# Design review: a minibinder for an archaeal ACT domain

The site on this ACT domain-containing protein, from a Euryarchaeota archaeon, posed a mixed chemical problem. Its exposed strand backbone needed hydrogen-bond partners, the aliphatic side chains nearby needed nonpolar cover, and charged residues bordered both. A 64-residue minibinder had to accommodate all three on one small surface.

Target sequence: MSLLRGVVSLKQFEIFIKNRPGELARVAEALAANGINIVAIASERTRKPMIKIVTNDEQSTQSALSNGKFKFEEHELIVLELSDSPGELVKIARKLANRGLNVESIHILGRQDEYTRIGIVVDNIEKAKDALRL

Starting binder sequence: GPDYDAWSAQVYSRSVGEFAVYVFEADGRLTDAQVDAGIRLYERLARENPDKNVSLEFRRRPPQ

Modelled complex:
Amino acid sequence: MSLLRGVVSLKQFEIFIKNRPGELARVAEALAANGINIVAIASERTRKPMIKIVTNDEQSTQSALSNGKFKFEEHELIVLELSDSPGELVKIARKLANRGLNVESIHILGRQDEYTRIGIVVDNIEKAKDALRL
Amino acid sequence: GPDYDAWSAQVYSRSVGEFAVYVFEADGRLTDAQVDAGIRLYERLARENPDKNVSLEFRRRPPQ
Repeated sequence: MSLLRGVVSLKQFEIFIKNRPGELARVAEALAANGINIVAIASERTRKPMIKIVTNDEQSTQSALSNGKFKFEEHELIVLELSDSPGELVKIARKLANRGLNVESIHILGRQDEYTRIGIVVDNIEKAKDALRL
Repeated sequence: GPDYDAWSAQVYSRSVGEFAVYVFEADGRLTDAQVDAGIRLYERLARENPDKNVSLEFRRRPPQ
């Protein structure tokens, strides 16, 4: 079962960092100092070091990153709650592919009972919402 | 398993959770079959690591 719930404020933050030790810790400390939990983290992009994160408080994250003088971008997530049956996410990816959409990132945002909450970054969020009837 | 480097990061937070990041990388544009393979890998890794918050990134190397 796929369902978009409470999605309006969930975003992936892409934080541009210098290619040196301690940059990830500096980001994590700025968020922790503001009581912000990181829910998902992802790898750096090609040619430009960055950290991708999903947090539990997007407005506070924006403020903390701005106050910390980080450069960042935001991308909206498609949030789904899927059963743990194999192949459920493949079905979603096929619907997106049939509309010419690319999945860029997939994050586990939480696990509860028999369901997993998944965040997906796609190249066109509005078209993806239409494809998934969200 | 898949033939590419896996990258994991641990971030200090107030929770006990661990993060695992895997990269599925291909030359140029990913085909539908390659995306399906990456997602099935993700599903397996998520099942095999129930105590981790697993992420998958699709990375496209520029063609030459």

All structures and outcomes here are computed predictions rather than measurements, and real binding may differ.

In the starting model, the binder's third strand paired with the target, its Val54, Leu56 and Phe58 making backbone hydrogen bonds to target Ile108, Ile106 and Glu104. The binder's helix lay against target Leu89 and Val90, while its second strand covered target Ile38 through Ser43. Each step was made from, and compared with, the best design up to that point, called the parent sequence.

## 1. R59H

The R59H variant was predicted to bind more tightly than the parent sequence. Binder Arg59, on the third strand, had hydrogen-bonded to target Ser43 and the backbone of Glu44, whereas histidine rested against Glu44. Binder Asn53 and Ser55 also lost hydrogen bonds to the target backbone, so the contacts did not explain the gain. The change was carried forward.

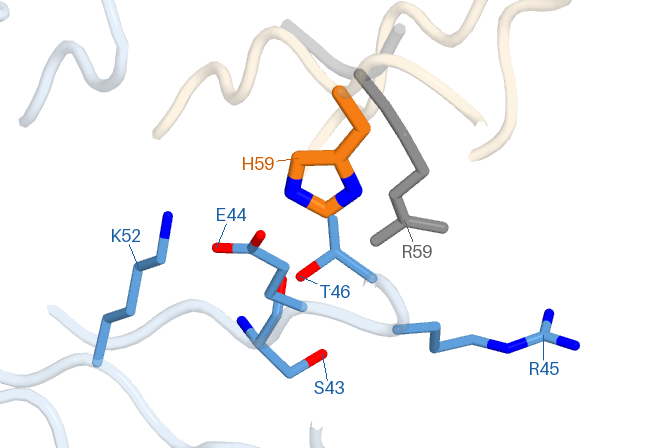
R59H beside target Ser43, Glu44 and Thr46, with the old side chain gray, the new one orange and target residues blue. These views use one predicted model apiece and draw its polar contacts as dashes; the text follows the consensus of the predictions, so the two can differ.

## 2. S55H

Modelled binding after S55H was far worse than that of the parent sequence. Binder Ser55, within the pairing strand, had touched and hydrogen-bonded to target His107. The variant could not be placed reliably on the target, perhaps because an imidazole ring needed more room than the small hydroxyl had occupied. Serine stayed.

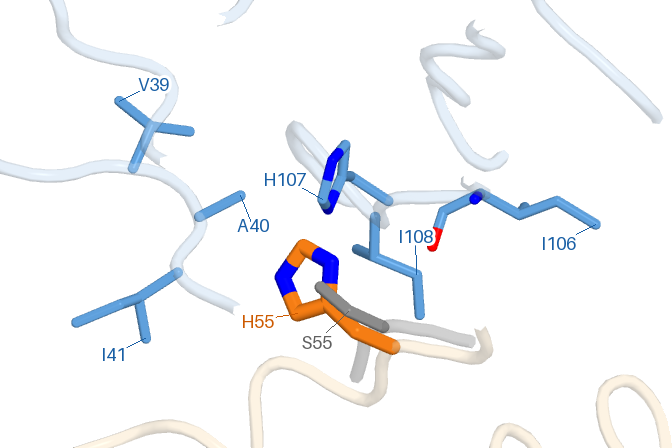
S55H laid onto the parent's pose, among target Val39 to Ile41 and Ile106 to Ile108.

## 3. L56W

L56W was expected to make the binder far less potent at binding than the parent sequence. Binder Leu56 had met target Ile106 through both backbone pairing and side-chain packing. No dependable arrangement emerged with tryptophan, whose bulk may have kept the strands from approaching closely enough to pair. Leucine was retained.

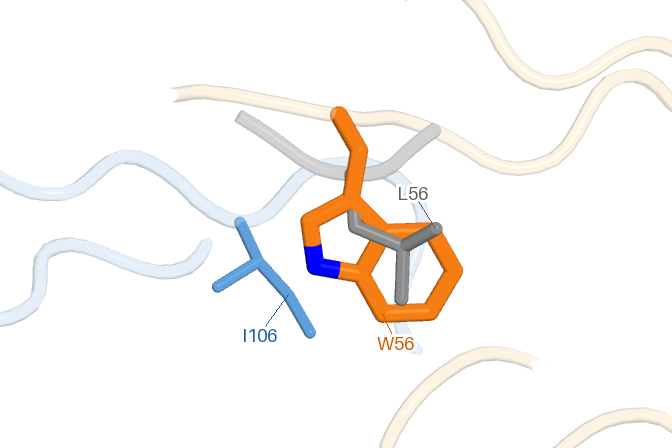
L56W next to target Ile106.

## 4. E43L

The E43L variant was computed to bind less tightly than the parent sequence. From the binder helix, Glu43 had hydrogen-bonded to the backbone of target Gly87 and Leu89 and leaned against Leu89. Leucine only grazed that residue, and some packing elsewhere was rearranged. A carboxylate suits the exposed amides at the start of a helix, so losing those bonds probably explained the decline. The change was dropped.

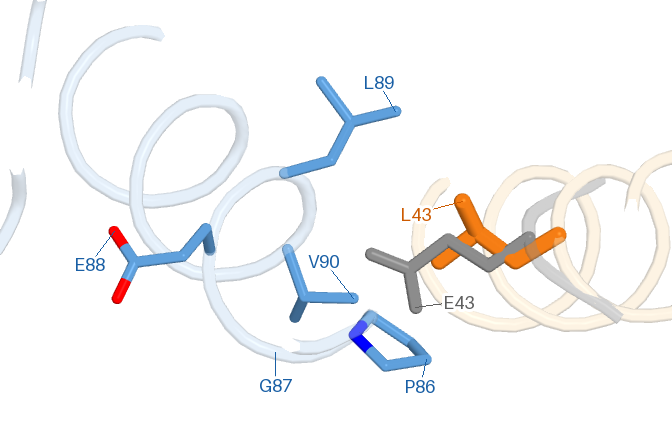
E43L beside target Pro86 through Val90.

## 5. E43V

Predicted binding after E43V was far worse than that of the parent sequence. The model gave no trustworthy complex to inspect. Like leucine, valine could not replace the bonds from binder Glu43 to the target backbone, and its branching near the main chain may also have disfavored the helix. Glutamate stayed.

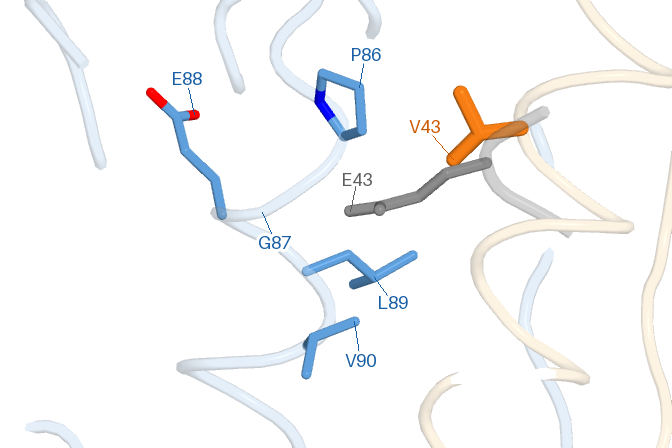
E43V near target Gly87, Glu88 and Leu89.

## 6. Y42L

Y42L was expected to make the binder more potent at binding than the parent sequence. Tyr42, on the binder helix, had contacted target Leu89 and Ile106 and hydrogen-bonded to the backbone of Ile108. Leucine gave up that bond and nestled against target Ile106 and Ile108. Among other adjustments, binder Ala46 replaced Val54 in packing against target Ile108, and binder Asn53 regained its bond to target Val39. A compact aliphatic side chain apparently fitted the two isoleucines better than the ring had. Leu42 was carried forward.

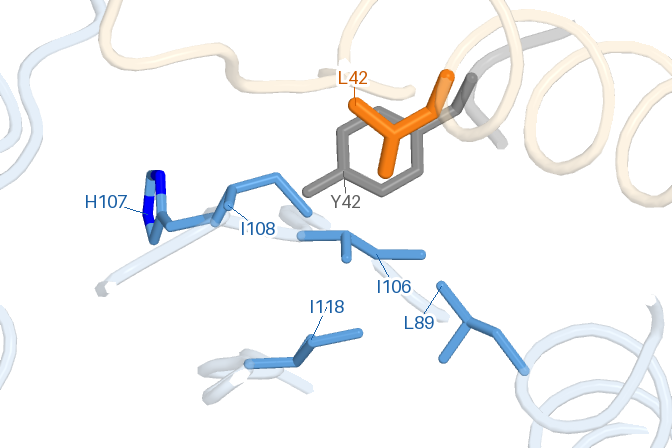
Y42L among target Leu89, Ile106 and Ile108.

## 7. L42V/A46Q/E57Q

The L42V/A46Q/E57Q variant was predicted to bind far less tightly than the parent sequence, and its position on the target was uncertain. Binder Leu42 and Ala46 had shared target Ile108, while Glu57 on the pairing strand had formed a salt bridge with target Lys52. Valine shortened one helix contact, glutamine enlarged the other, and the third change removed a charge. Their separate effects were unknown, and none was kept.

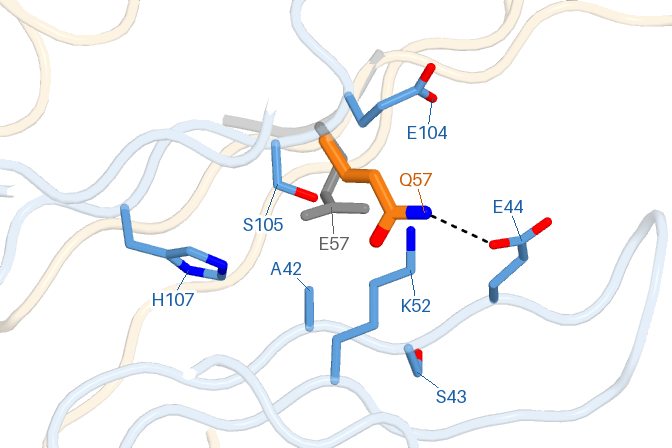
E57Q, one of this step's changes, near target Ala42, Lys52 and Ser105.

## 8. V21E/I39K/R60D

Computed binding after V21E/I39K/R60D was far worse than that of the parent sequence, with no reliable placement. Binder Val21, on the second strand, had touched target Ala42, and binder Ile39, on the helix, had covered target Leu89, Val90 and Ile106. Binder Arg60 had lain against target Asn102 and bonded to the backbone of Val103. Putting charges into nonpolar contacts was plausibly costly, though the charge reversal at position 60 could also have contributed. All three were discarded.

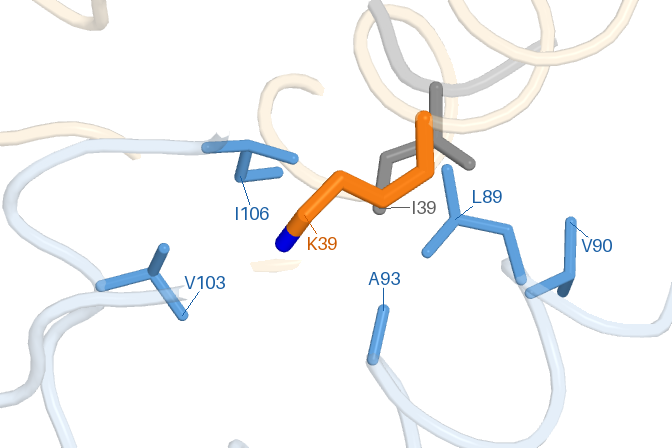
I39K, one of this step's changes, facing target Leu89, Val90 and Ile106.

## 9. I39L/R40Y/H59R

I39L/R40Y/H59R was expected to leave the binder far weaker than the parent sequence. Binder Ile39 and Arg40 had both contacted target Val90, and binder His59 had touched target Glu44 and Thr46. Tyrosine removed a positive charge that had sat near target Arg94, yet no well-defined complex formed in the model. Altered shape along the helix was a possible cause, but no single change could be blamed. The set was dropped.

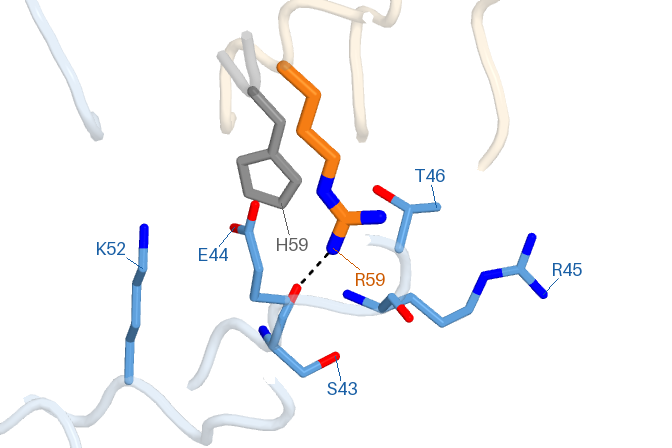
H59R, one of this step's changes, near target Glu44 and Thr46.

## 10. R60H

The R60H variant was modelled as binding less tightly than the parent sequence. At the end of the binder's pairing strand, Arg60 had reached target Asn102 and the backbone of Val103. Histidine made no lasting contact, and binder Leu56 also lost its packing against target Ile106. The shorter side chain probably lacked the necessary reach, and arginine stayed.

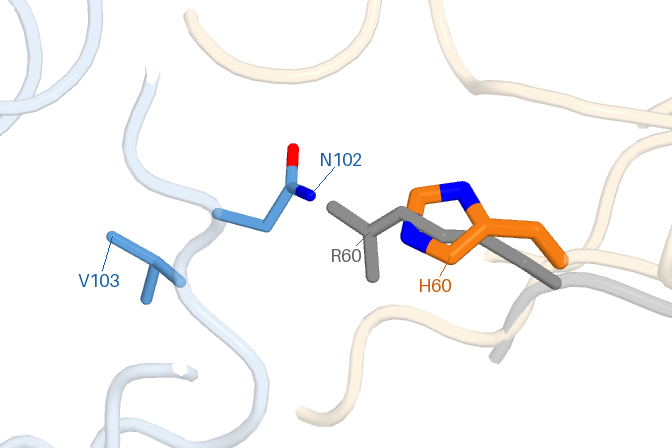
R60H beside target Asn102 and Val103.

## 11. V16G/N53L/H59R

Predicted binding after V16G/N53L/H59R was far better than that of the parent sequence. Binder Asn53, early in the pairing strand, had hydrogen-bonded to the backbone of target Val39. Leucine instead spread across target Ile38, Val39, Ala40 and Ile41, a nonpolar stretch suited to it. In a binder loop, Gly16 brushed target Leu24 and Ile41 where valine had made no persistent contact, and the restored Arg59 rested on target Thr46.

The binder also shifted. Its Phe19 left target Ile38 through Ala40, while its Pro2, Tyr4 and Gln10 gained contacts with target Ala97, Val103 and Ala42, respectively. This step alone could not apportion the credit, and all three changes were carried forward.

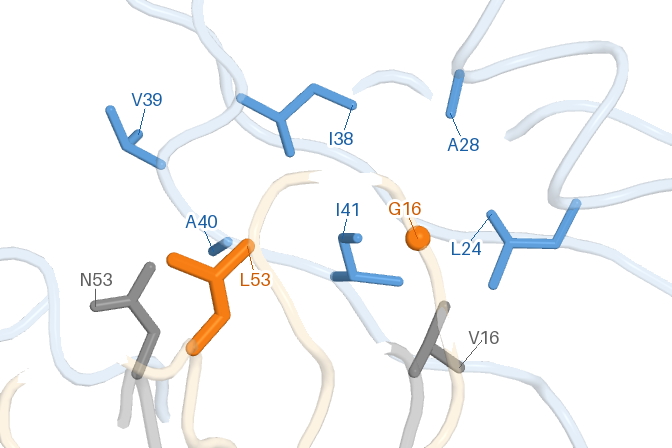
N53L and V16G with target Leu24, Ala28 and Ile38 through Ile41.

## 12. L53N

L53N was expected to make the binder far less potent at binding than the parent sequence. Asparagine only skimmed target Val39, the binder moved again, and its Phe19 returned to the nonpolar stretch. The new contacts from binder Pro2, Tyr4 and Gln10 disappeared. Because Gly16 and Arg59 remained, this reversal singled out Leu53 as necessary for the preceding gain, without showing that it was sufficient. Leucine was retained.

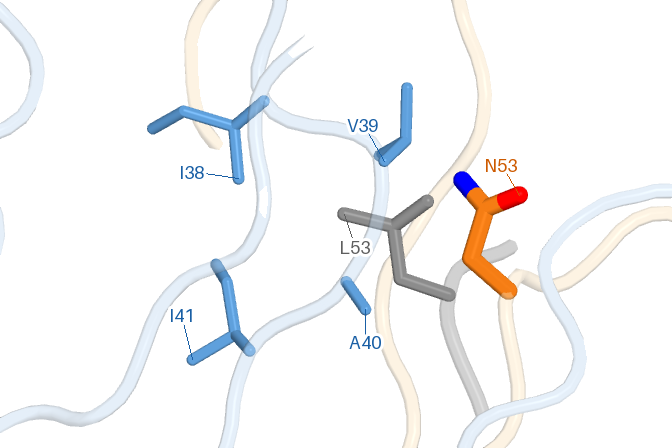
L53N against target Ile38 through Ile41.

## 13. R47E

The R47E variant was predicted to bind about as tightly as the parent sequence. At this position on the binder helix, both side chains made only glancing contact with target Arg111. Opposite charges might have attracted, but such a marginal pairing was probably screened by water. The parent kept Arg47.

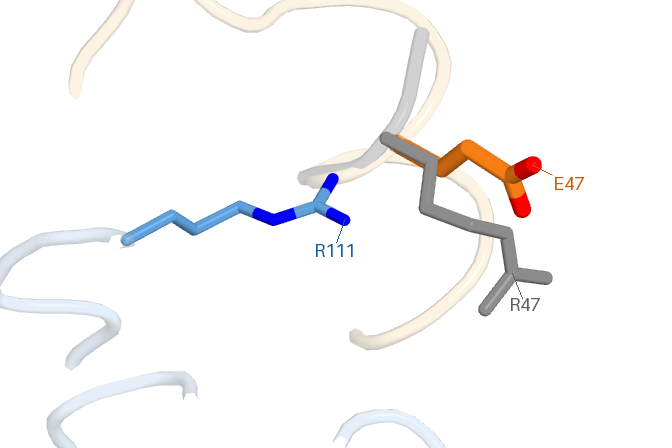
R47E near target Arg111.

## 14. R60V

Modelled binding after R60V was far worse than that of the parent sequence. Binder Arg60 had still lain along target Asn102, and with valine the model settled on no convincing complex. As with histidine, the result suggested that this position needed a long side chain, although length and charge were not separated. The change was dropped.

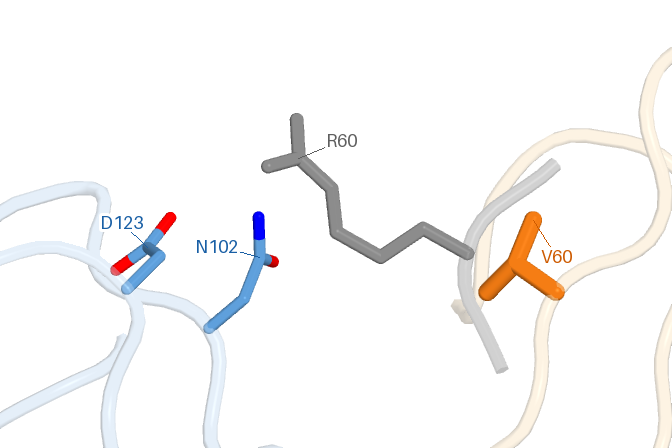
R60V with target Asn102 and Asp123.

## 15. E57T

E57T was expected to leave the binder about as potent at binding as the parent sequence. Binder Glu57 had contacted target Ala42, formed a salt bridge with Lys52 and hydrogen-bonded to Ser105, while threonine touched these only lightly. Meanwhile, binder Glu43 regained contacts with target Gly87 and Leu89. Either the salt bridge contributed little, or those contacts and threonine's preference for strands offset its loss. Glu57 stayed.

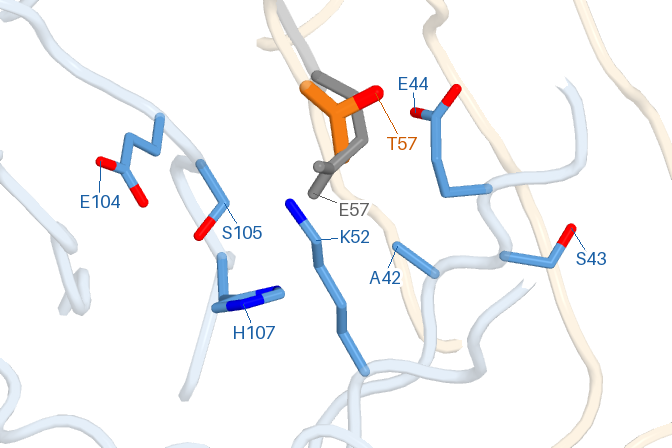
E57T among target Ala42, Lys52 and Ser105.

## 16. V23T

The V23T variant was computed to bind about as tightly as the parent sequence. Neither side chain at this position on the binder's second strand engaged the target consistently, which probably explained why a similarly sized polar replacement mattered so little. Val23 was kept.

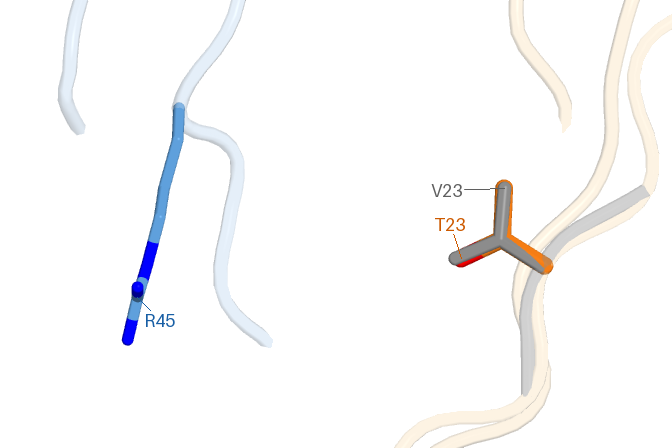
V23T with target Arg45.

## The resulting design

The best design came from step 11 and was predicted to bind far better than the starting binder. It carried V16G/Y42L/N53L, position 59 having returned to arginine.

Final binder sequence: GPDYDAWSAQVYSRSGGEFAVYVFEADGRLTDAQVDAGIRLLERLARENPDKLVSLEFRRRPPQ

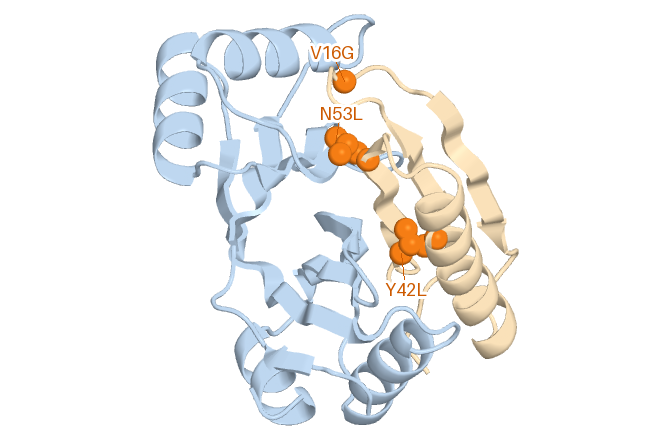
The whole final complex, with the target pale blue, the binder pale orange and the side chains changed from the start as orange spheres.

## What this target wants from a binder

The predictions favored a binder strand paired through positions 54, 56 and 58 with target Ile108, Ile106 and Glu104, surrounded by aliphatic packing. Binder Leu53 across target Ile38 to Ile41 had the strongest support, followed by binder Leu42 against target Ile106 and Ile108. Binder Ile39 covered target Leu89 and Val90, though it was never changed alone.

Among the binder's polar residues, the predictions favored a small Ser55 beside target His107, a long Arg60 at target Asn102, and Glu43 over nonpolar replacements, although its bonds to the target backbone did not persist in the final model. Binder positions 23, 47 and 57 tolerated the single changes tried. The models argued against bulky rings at binder positions 55 and 56, against shorter side chains at 60 and, less certainly, against charges at the nonpolar contacts made by 21 and 39.